The target is a Rieske (2Fe-2S) protein from Streptomycetaceae: MTDPQWARVAELAEFGRRGKKLVTVGSERIALFAHGGEVFAFQDACVHKDRPLSRGTLLNGRVVCPGHQWAFDLRTGQAEDRAECQPTYPVRVEDGQVWVLVRQPAASASASSASAAPSALPAADLVQE

The starting binder is a nanobody: EVQLQESGGGLVQAGGSLRLSCAASGRTFNINLVGWFRQAPGKEREFVAEIRWYGDRTYYADSVKGRFTISRDNAKNTVYLQMNSLKPEDTAVYYCAAYATGRGPGEYWGQGTQVTVSS

Structure prediction before any mutation:
């Protein structure tokens, strides 16, 4: 199963003064950033040299990678002055809970015990032909 | 708030082609991911294809790989699904869905467009 599913990864209250958090869903390592009352999610491994964005700095609406200081737009993932784009994940905040849309095998998603998101797509349980 | 409008559906002969459009309006800068789904009569809605609103990553269901192509034009706030080599089993209502980051439901759906592939 390759359908995307909403996974609950954190409570909004868990973000401290630094406003960033690393979470894992199955094999996906996801860097979360709280900014302006919203939460943004990135693939943790930077597209440049795989450095962990979760250890980066949130500055002026950008995430600055700790390695070579590539800056990625917080909303789009677009690298400043470059063609590359850091992969991002849709994030929804509902009742103080942070949900991220991730792609997991159906059995793995089940086994990880994340509740299906309340608004999860019905197609998430598609029987592949 | 994001609103989606599908268009481009219709009746086509097997082996033919159609191009679907999904026009987004509202807070489109919040969109992260757009997908196409379909639902045939008596069946559950199934994933077809998805594209990142920013960046170049796409994914396809195995049943449509090599026949369907998803693309986007951010200047027009529109995502397309080019459907080639259509088969009767592709007959369904096709829905686009946008997944957005921010407050709110995070997931928005169009009303659907009917695609009918006759043999």
């Amino acid at each position: 199963m390759t359908d995307p599913q909403w996974a609950r990864v954190a409570e909004l209250a868990e973000f401290g003064r630094r406003g960033k958090k690393l979470v894992t869903v199955g094999s996906e390592r996801i860097a979360l950033f709280a900014h302006g009352g919203e939460v943004f999610a990135f693939q943790d491994a930077c597209v440049h040299k795989d450095r962990p964005l979760s250890r980066g700095t949130l500055l002026n609406g950008r995430v600055v990678c700790p390695g070579h200081q590539w800056a990625f737009d917080l909303r789009t993932g677009q690298a400043e002055d470059r063609a590359e784009c850091q992969p991002t994940y849709p994030v929804r905040v509902e009742d103080g809970q942070v949900w991220v849309l991730v792609r997991q095998p159906a059995a793995s998603a089940s086994a990880s015990s994340a509740s299906a998101a309340p608004s999860a797509l019905p197609a998430a349980d598609l029987v592949q032909e | 708030e994001v609103q989606l409008q599908e268009s481009g559906g219709g009746l086509v002969q097997a082996g033919g082609s159609l191009r679907l459009s999904c026009a987004a309006s509202g807070r489109t800068f919040n969109i992260n991911l757009v997908g196409w789904f379909r639902q045939a009569p008596g069946k559950e809605r199934e994933f077809v294809a998805e594209i990142r609103w920013y960046g170049d990553r796409t994914y396809y269901a195995d049943s449509v790989k090599g026949r369907f192509t998803i693309s986007r034009d951010n200047a027009k706030n529109t995502v397309y699904l080019q459907m080639n080599s259509l088969k009767p089993e592709d007959t369904a209502v096709y829905y686009c869905a946008a997944y957005a980051t921010g407050r709110g439901p995070g997931e928005y759906w169009g009303q659907g467009t009917q695609v009918t592939v006759s043999s």

The site centres on target residues P87 to V93, flanked by the target's W6, G37 to F40, R75, T76, L101 and R103. Numbering is sequential along each chain, and residues belong to the binder unless assigned to the target. All structures and outcomes here are computed predictions, not measurements. Each design is compared with its parent, the best design so far.

In CDR3, G102 and R103 hydrogen-bond to the backbone of target V91 and G37, respectively. Should G102R with R103E be considered a gain-of-binding variant? No, it is predicted to lose binding heavily. No reliable pose emerges; a bulky side chain replacing glycine, the charge reversal, or both may disturb the loop.

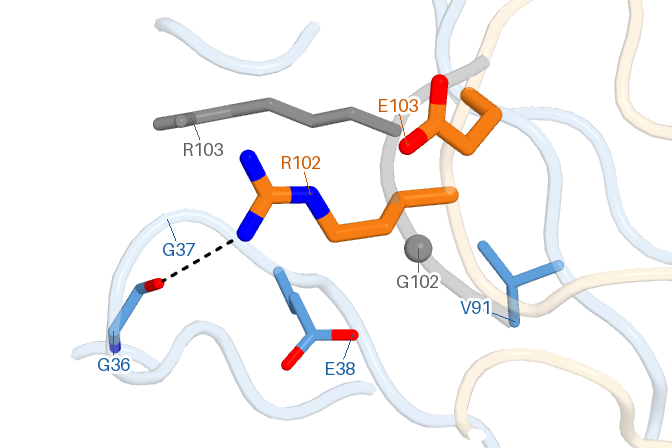
G102R and R103E near target G37 and V91, with old side chains gray, new ones orange and target residues blue. In every panel, a dashed line is a polar contact in that particular model; the description keeps to bonds found in a majority of the models.

F29 rests against target R75, Y99 lies on target P90 and L101, and G106 grazes target W6. What is the effect of F29S, Y99F and G106T? Favourable: predicted binding improves, and this becomes the parent. S29 only brushes target R75, F99 keeps the tyrosine's partners, and T106 packs against target W6 and R92. The added packing or the less polar ring may help, though neither is isolated.

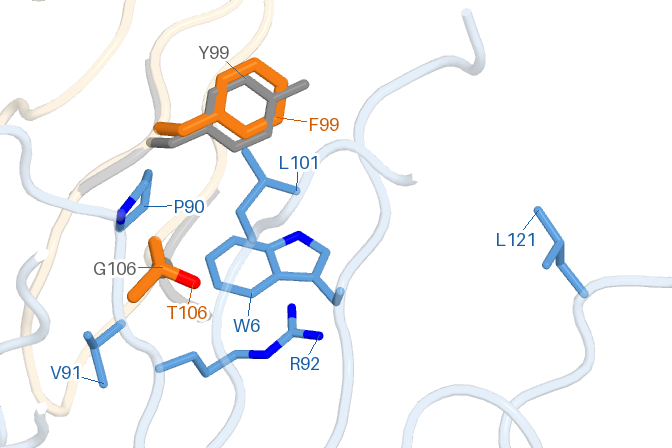
Y99F and G106T among target W6, P90, R92 and L101.

R57 leans on target P87, and E107 hydrogen-bonds to target W6. Do R57V and E107W make a better binder? No, a far worse one is predicted, with no dependable pose. Tryptophan cannot accept a hydrogen bond as glutamate does, which may contribute.

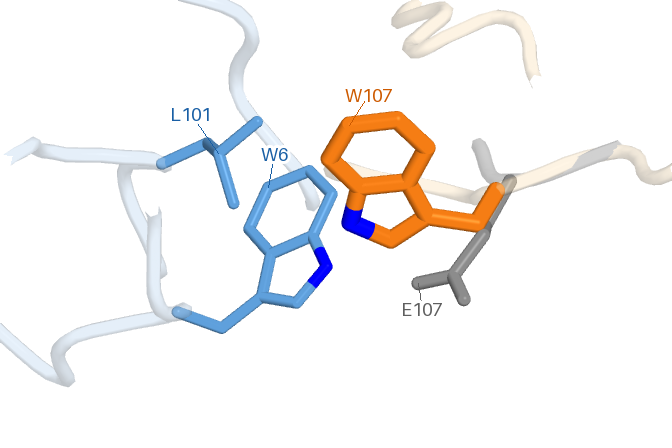
E107W laid onto the parent's pose, beside target W6 and L101.

Y54 contacts target T76, Y59 target M1 and R103, and T106 target W6 and R92. Should Y54G, Y59L and T106S count as a gain? No, predicted binding falls steeply, and the binder's placement becomes uncertain. All three side chains shrink, plausibly removing too much packing at once.

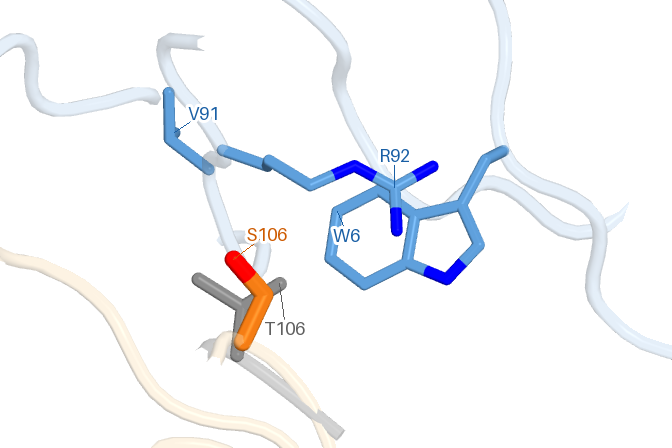
T106S laid onto the parent's pose, near target W6 and R92.

How does R57M alone, at the CDR2 contact with target P87, affect binding? Favourably: modelled binding improves, and the substitution is carried forward. M57 sits against the same proline, whose nonpolar ring probably suits a flexible, uncharged neighbour better than arginine.

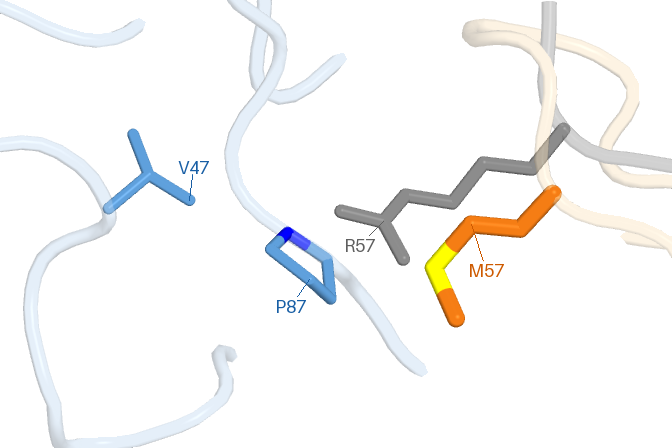
R57M beside target V47 and P87.

M57 now covers target P87, while Y59 meets target M1 and R103. Do M57S and Y59R improve the binder? No, it is predicted to be about the same, so the parent stays. S57 makes no lasting contact, and R59 lies against target R103 despite their like charges. The contacts do not explain why this is tolerated.

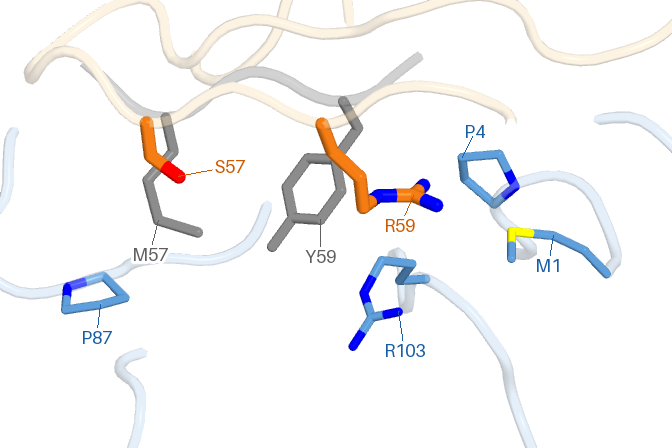
M57S and Y59R with target M1, P87 and R103.

Y54 touches target T76, and F99 target P90 and L101, while T101 packs against target F40 and V91 and bonds to the latter's backbone. Is Y54P with F99Y and T101S a gain-of-binding variant? No, a large loss is predicted, without a trustworthy pose. Proline may distort CDR2, while the other substitutions make CDR3 more polar against a hydrophobic patch.

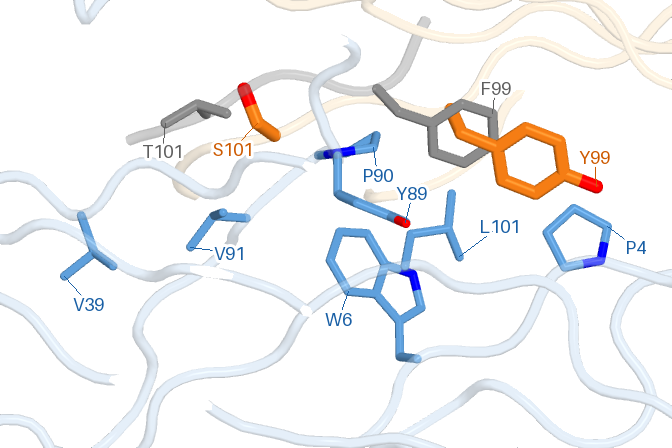
T101S and F99Y near target P90, V91 and L101.

In CDR2, Y54 rests on target T76 and G55 skims target C85. What do Y54G and G55I do to binding? It suffers badly in the prediction. I55 packs against target C85 and P87, and T101 gains a hydrogen bond to the backbone of target Y89, but G54 merely grazes target C85. Losing the ring at 54, or glycine's flexibility at 55, may outweigh these additions.

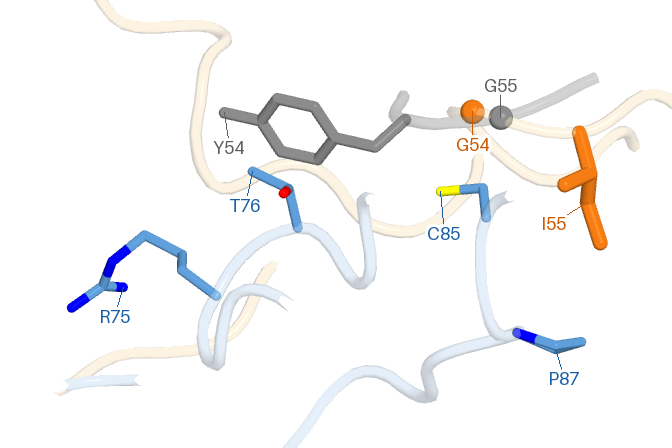
Y54G and G55I with target T76, C85 and P87.

L33 sits on target P90, and R52 hydrogen-bonds to the backbone of target T88. Do L33G and R52Y make a better binder? No, the modelled binder is much worse and finds no convincing pose. Glycine offers the proline no side chain, and tyrosine probably cannot reproduce arginine's bond.

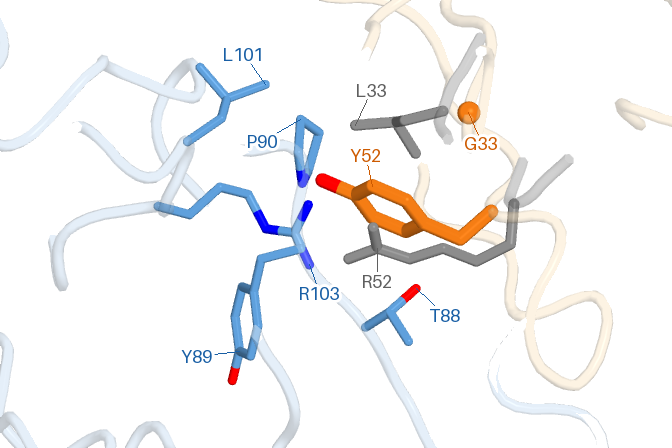
R52Y and L33G laid onto the parent's pose, near target T88 and P90.

N30 hydrogen-bonds to target R75, N32 bonds to target T88 and lies against target Y89 and P90, and T106 meets target W6 and R92. Do N30E, N32Q and T106F amount to a gain? No, computed binding drops sharply, leaving the pose unresolved. Each replacement is larger and may not fit the available space.

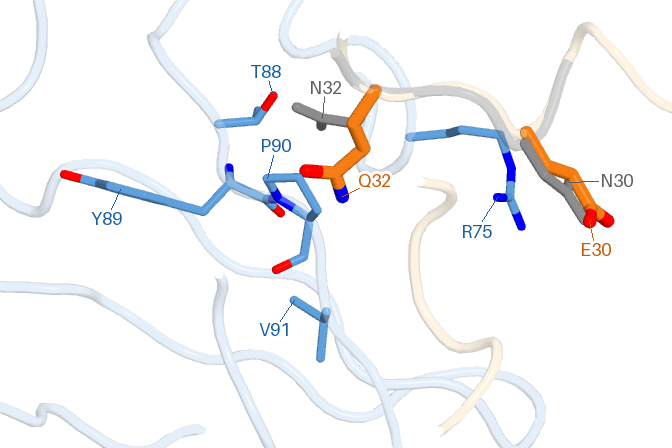
N32Q and N30E laid onto the parent's pose, near target R75, T88 and P90.

N32, F99 and T101 together contact target T88 to V91, along with target F40 and L101. What is the effect of N32K, F99Y and T101N? Unfavourable: predicted binding suffers. K32 still touches target P90 but bonds to the backbone of target R75 instead of to target T88. Y99 keeps the same partners, N101 bonds to the backbone of target V39 and V91 but leaves target F40, and binder R103 reaches target V93. The new bonds may not repay the lost packing.

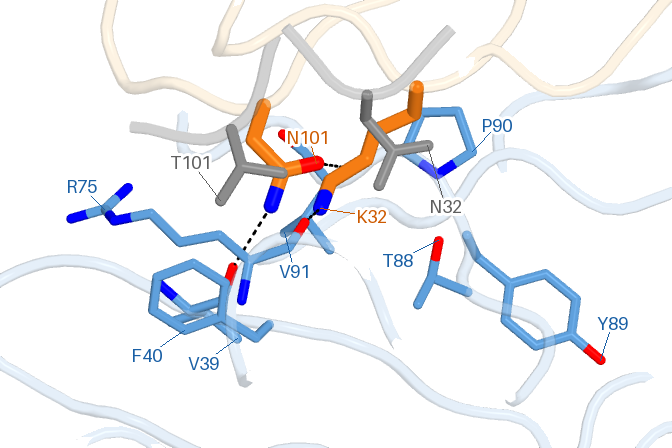
T101N and N32K among target V39, F40, R75, T88 and V91.

In CDR3, A100 lightly contacts target W6, P90 and V91, G102 pairs with the backbone of target V91, and R103 rests on target G37 and bonds to its backbone. Do A100R, G102D and R103L make a better binder? No, a far worse one is predicted, with no settled pose. Larger, charged residues at 100 and 102 may crowd the target strand, and leucine's side chain cannot form a hydrogen bond.

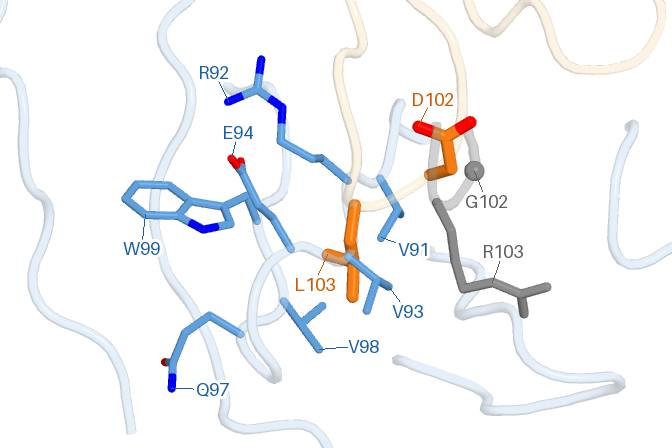
R103L and G102D laid onto the parent's pose, near target V91, R92 and V93.

L33 contacts target P90, Y59 contacts target M1 and R103, and E107 bonds to target W6. Should L33I, Y59R and E107G count as a gain? No, predicted binding is far worse. I33 stays on target P90, R59 lies against the like-charged target R103, and G107 loses steady contact. The pose shifts, giving R45 a salt bridge to target D3, F99 contact with target P4, and G104 a hydrogen bond to target R92. Since Y59R is tolerated alongside M57S, suspicion falls on the other two substitutions.

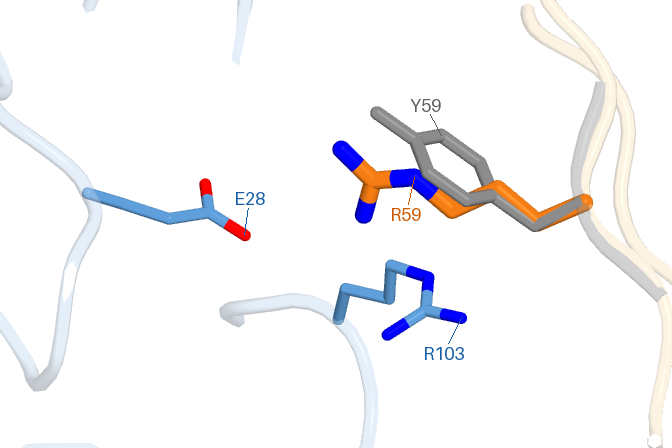
Y59R near target E28 and R103, with the parent laid onto the new pose.

R27 has no stable contact, while T101 touches target F40 and V91 and bonds to the latter's backbone. What is the effect of R27K with T101I? Favourable: predicted binding improves, and this becomes the parent. I101 packs against target F40 and P90, and new backbone hydrogen bonds join A100 to target V91 and G104 to target V93. K27 still has no lasting partner, so a better hydrophobic fit at 101 is plausible, though not tested alone.

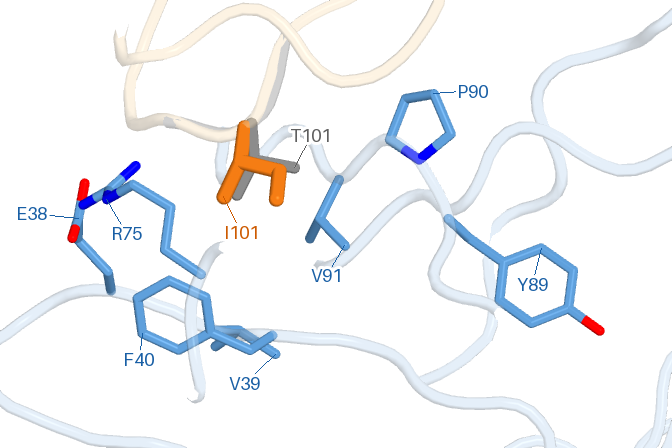
T101I among target F40, P90 and V91.

N30 hydrogen-bonds to target R75, while R103 bonds to the backbone of target G37 and lies on target V93. Do N30L and R103K improve the binder? No, it is predicted to be worse. L30 only skims target R75, and K103 stays on target V93 without the bond to target G37. E107 gains packing against target W6, but G104 loses its backbone bond to target V93. The missing hydrogen bonds probably account for the decline.

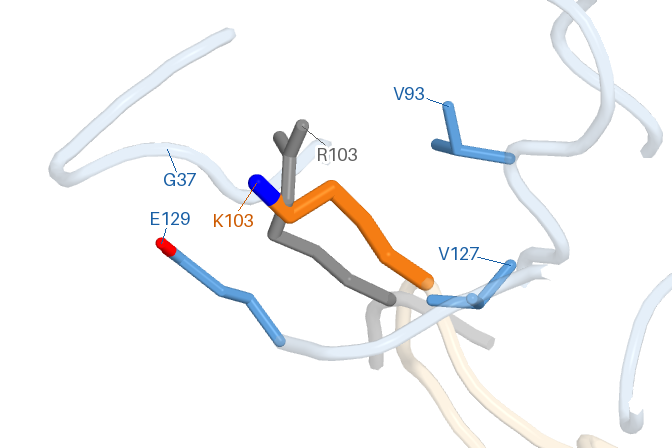
R103K near target G37 and V93, with the parent laid onto the new pose.

The best design overall carries R27K, F29S, R57M, Y99F, T101I and G106T. It has a confidently modelled interface and is predicted to bind far better than the start: EVQLQESGGGLVQAGGSLRLSCAASGKTSNINLVGWFRQAPGKEREFVAEIRWYGDMTYYADSVKGRFTISRDNAKNTVYLQMNSLKPEDTAVYYCAAFAIGRGPTEYWGQGTQVTVSS

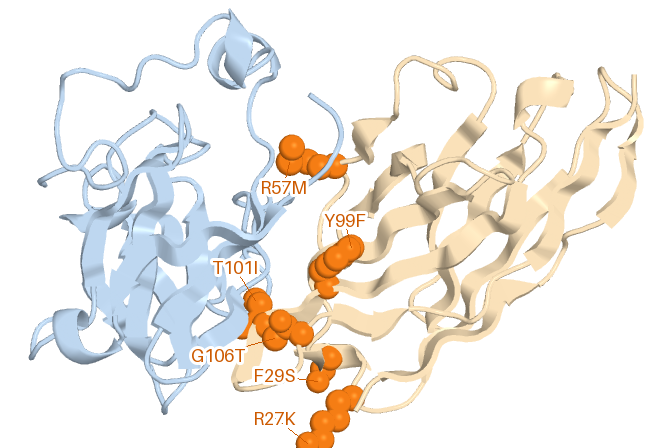
The final complex, with the target pale blue, the binder pale orange and the side chains that differ from the start as orange spheres.

What does this target want from a binder? The predictions favour a CDR3 whose backbone pairs with target V91 and V93 through the small residues A100, G102 and G104. They also favour nonpolar side chains around the target's prolines: L33, F99 and I101 on the patch formed by target P90, F40 and L101, and methionine over arginine at 57, beside target P87. Y54 and T106 add packing against target T76 and R92, respectively. Around this core, the best design keeps polar side chains that hydrogen-bond: N30 to target R75, N32 and R52 to target T88, R103 to target G37, and E107 to target W6. E50 forms a salt bridge with target R103, flanked by F47 and Y59. Most substitutions come in groups, so individual blame is uncertain, but the predictions disfavour designs that put bulk or charge at 100 and 102, remove the aromatic ring at 54, or give up those hydrogen bonds.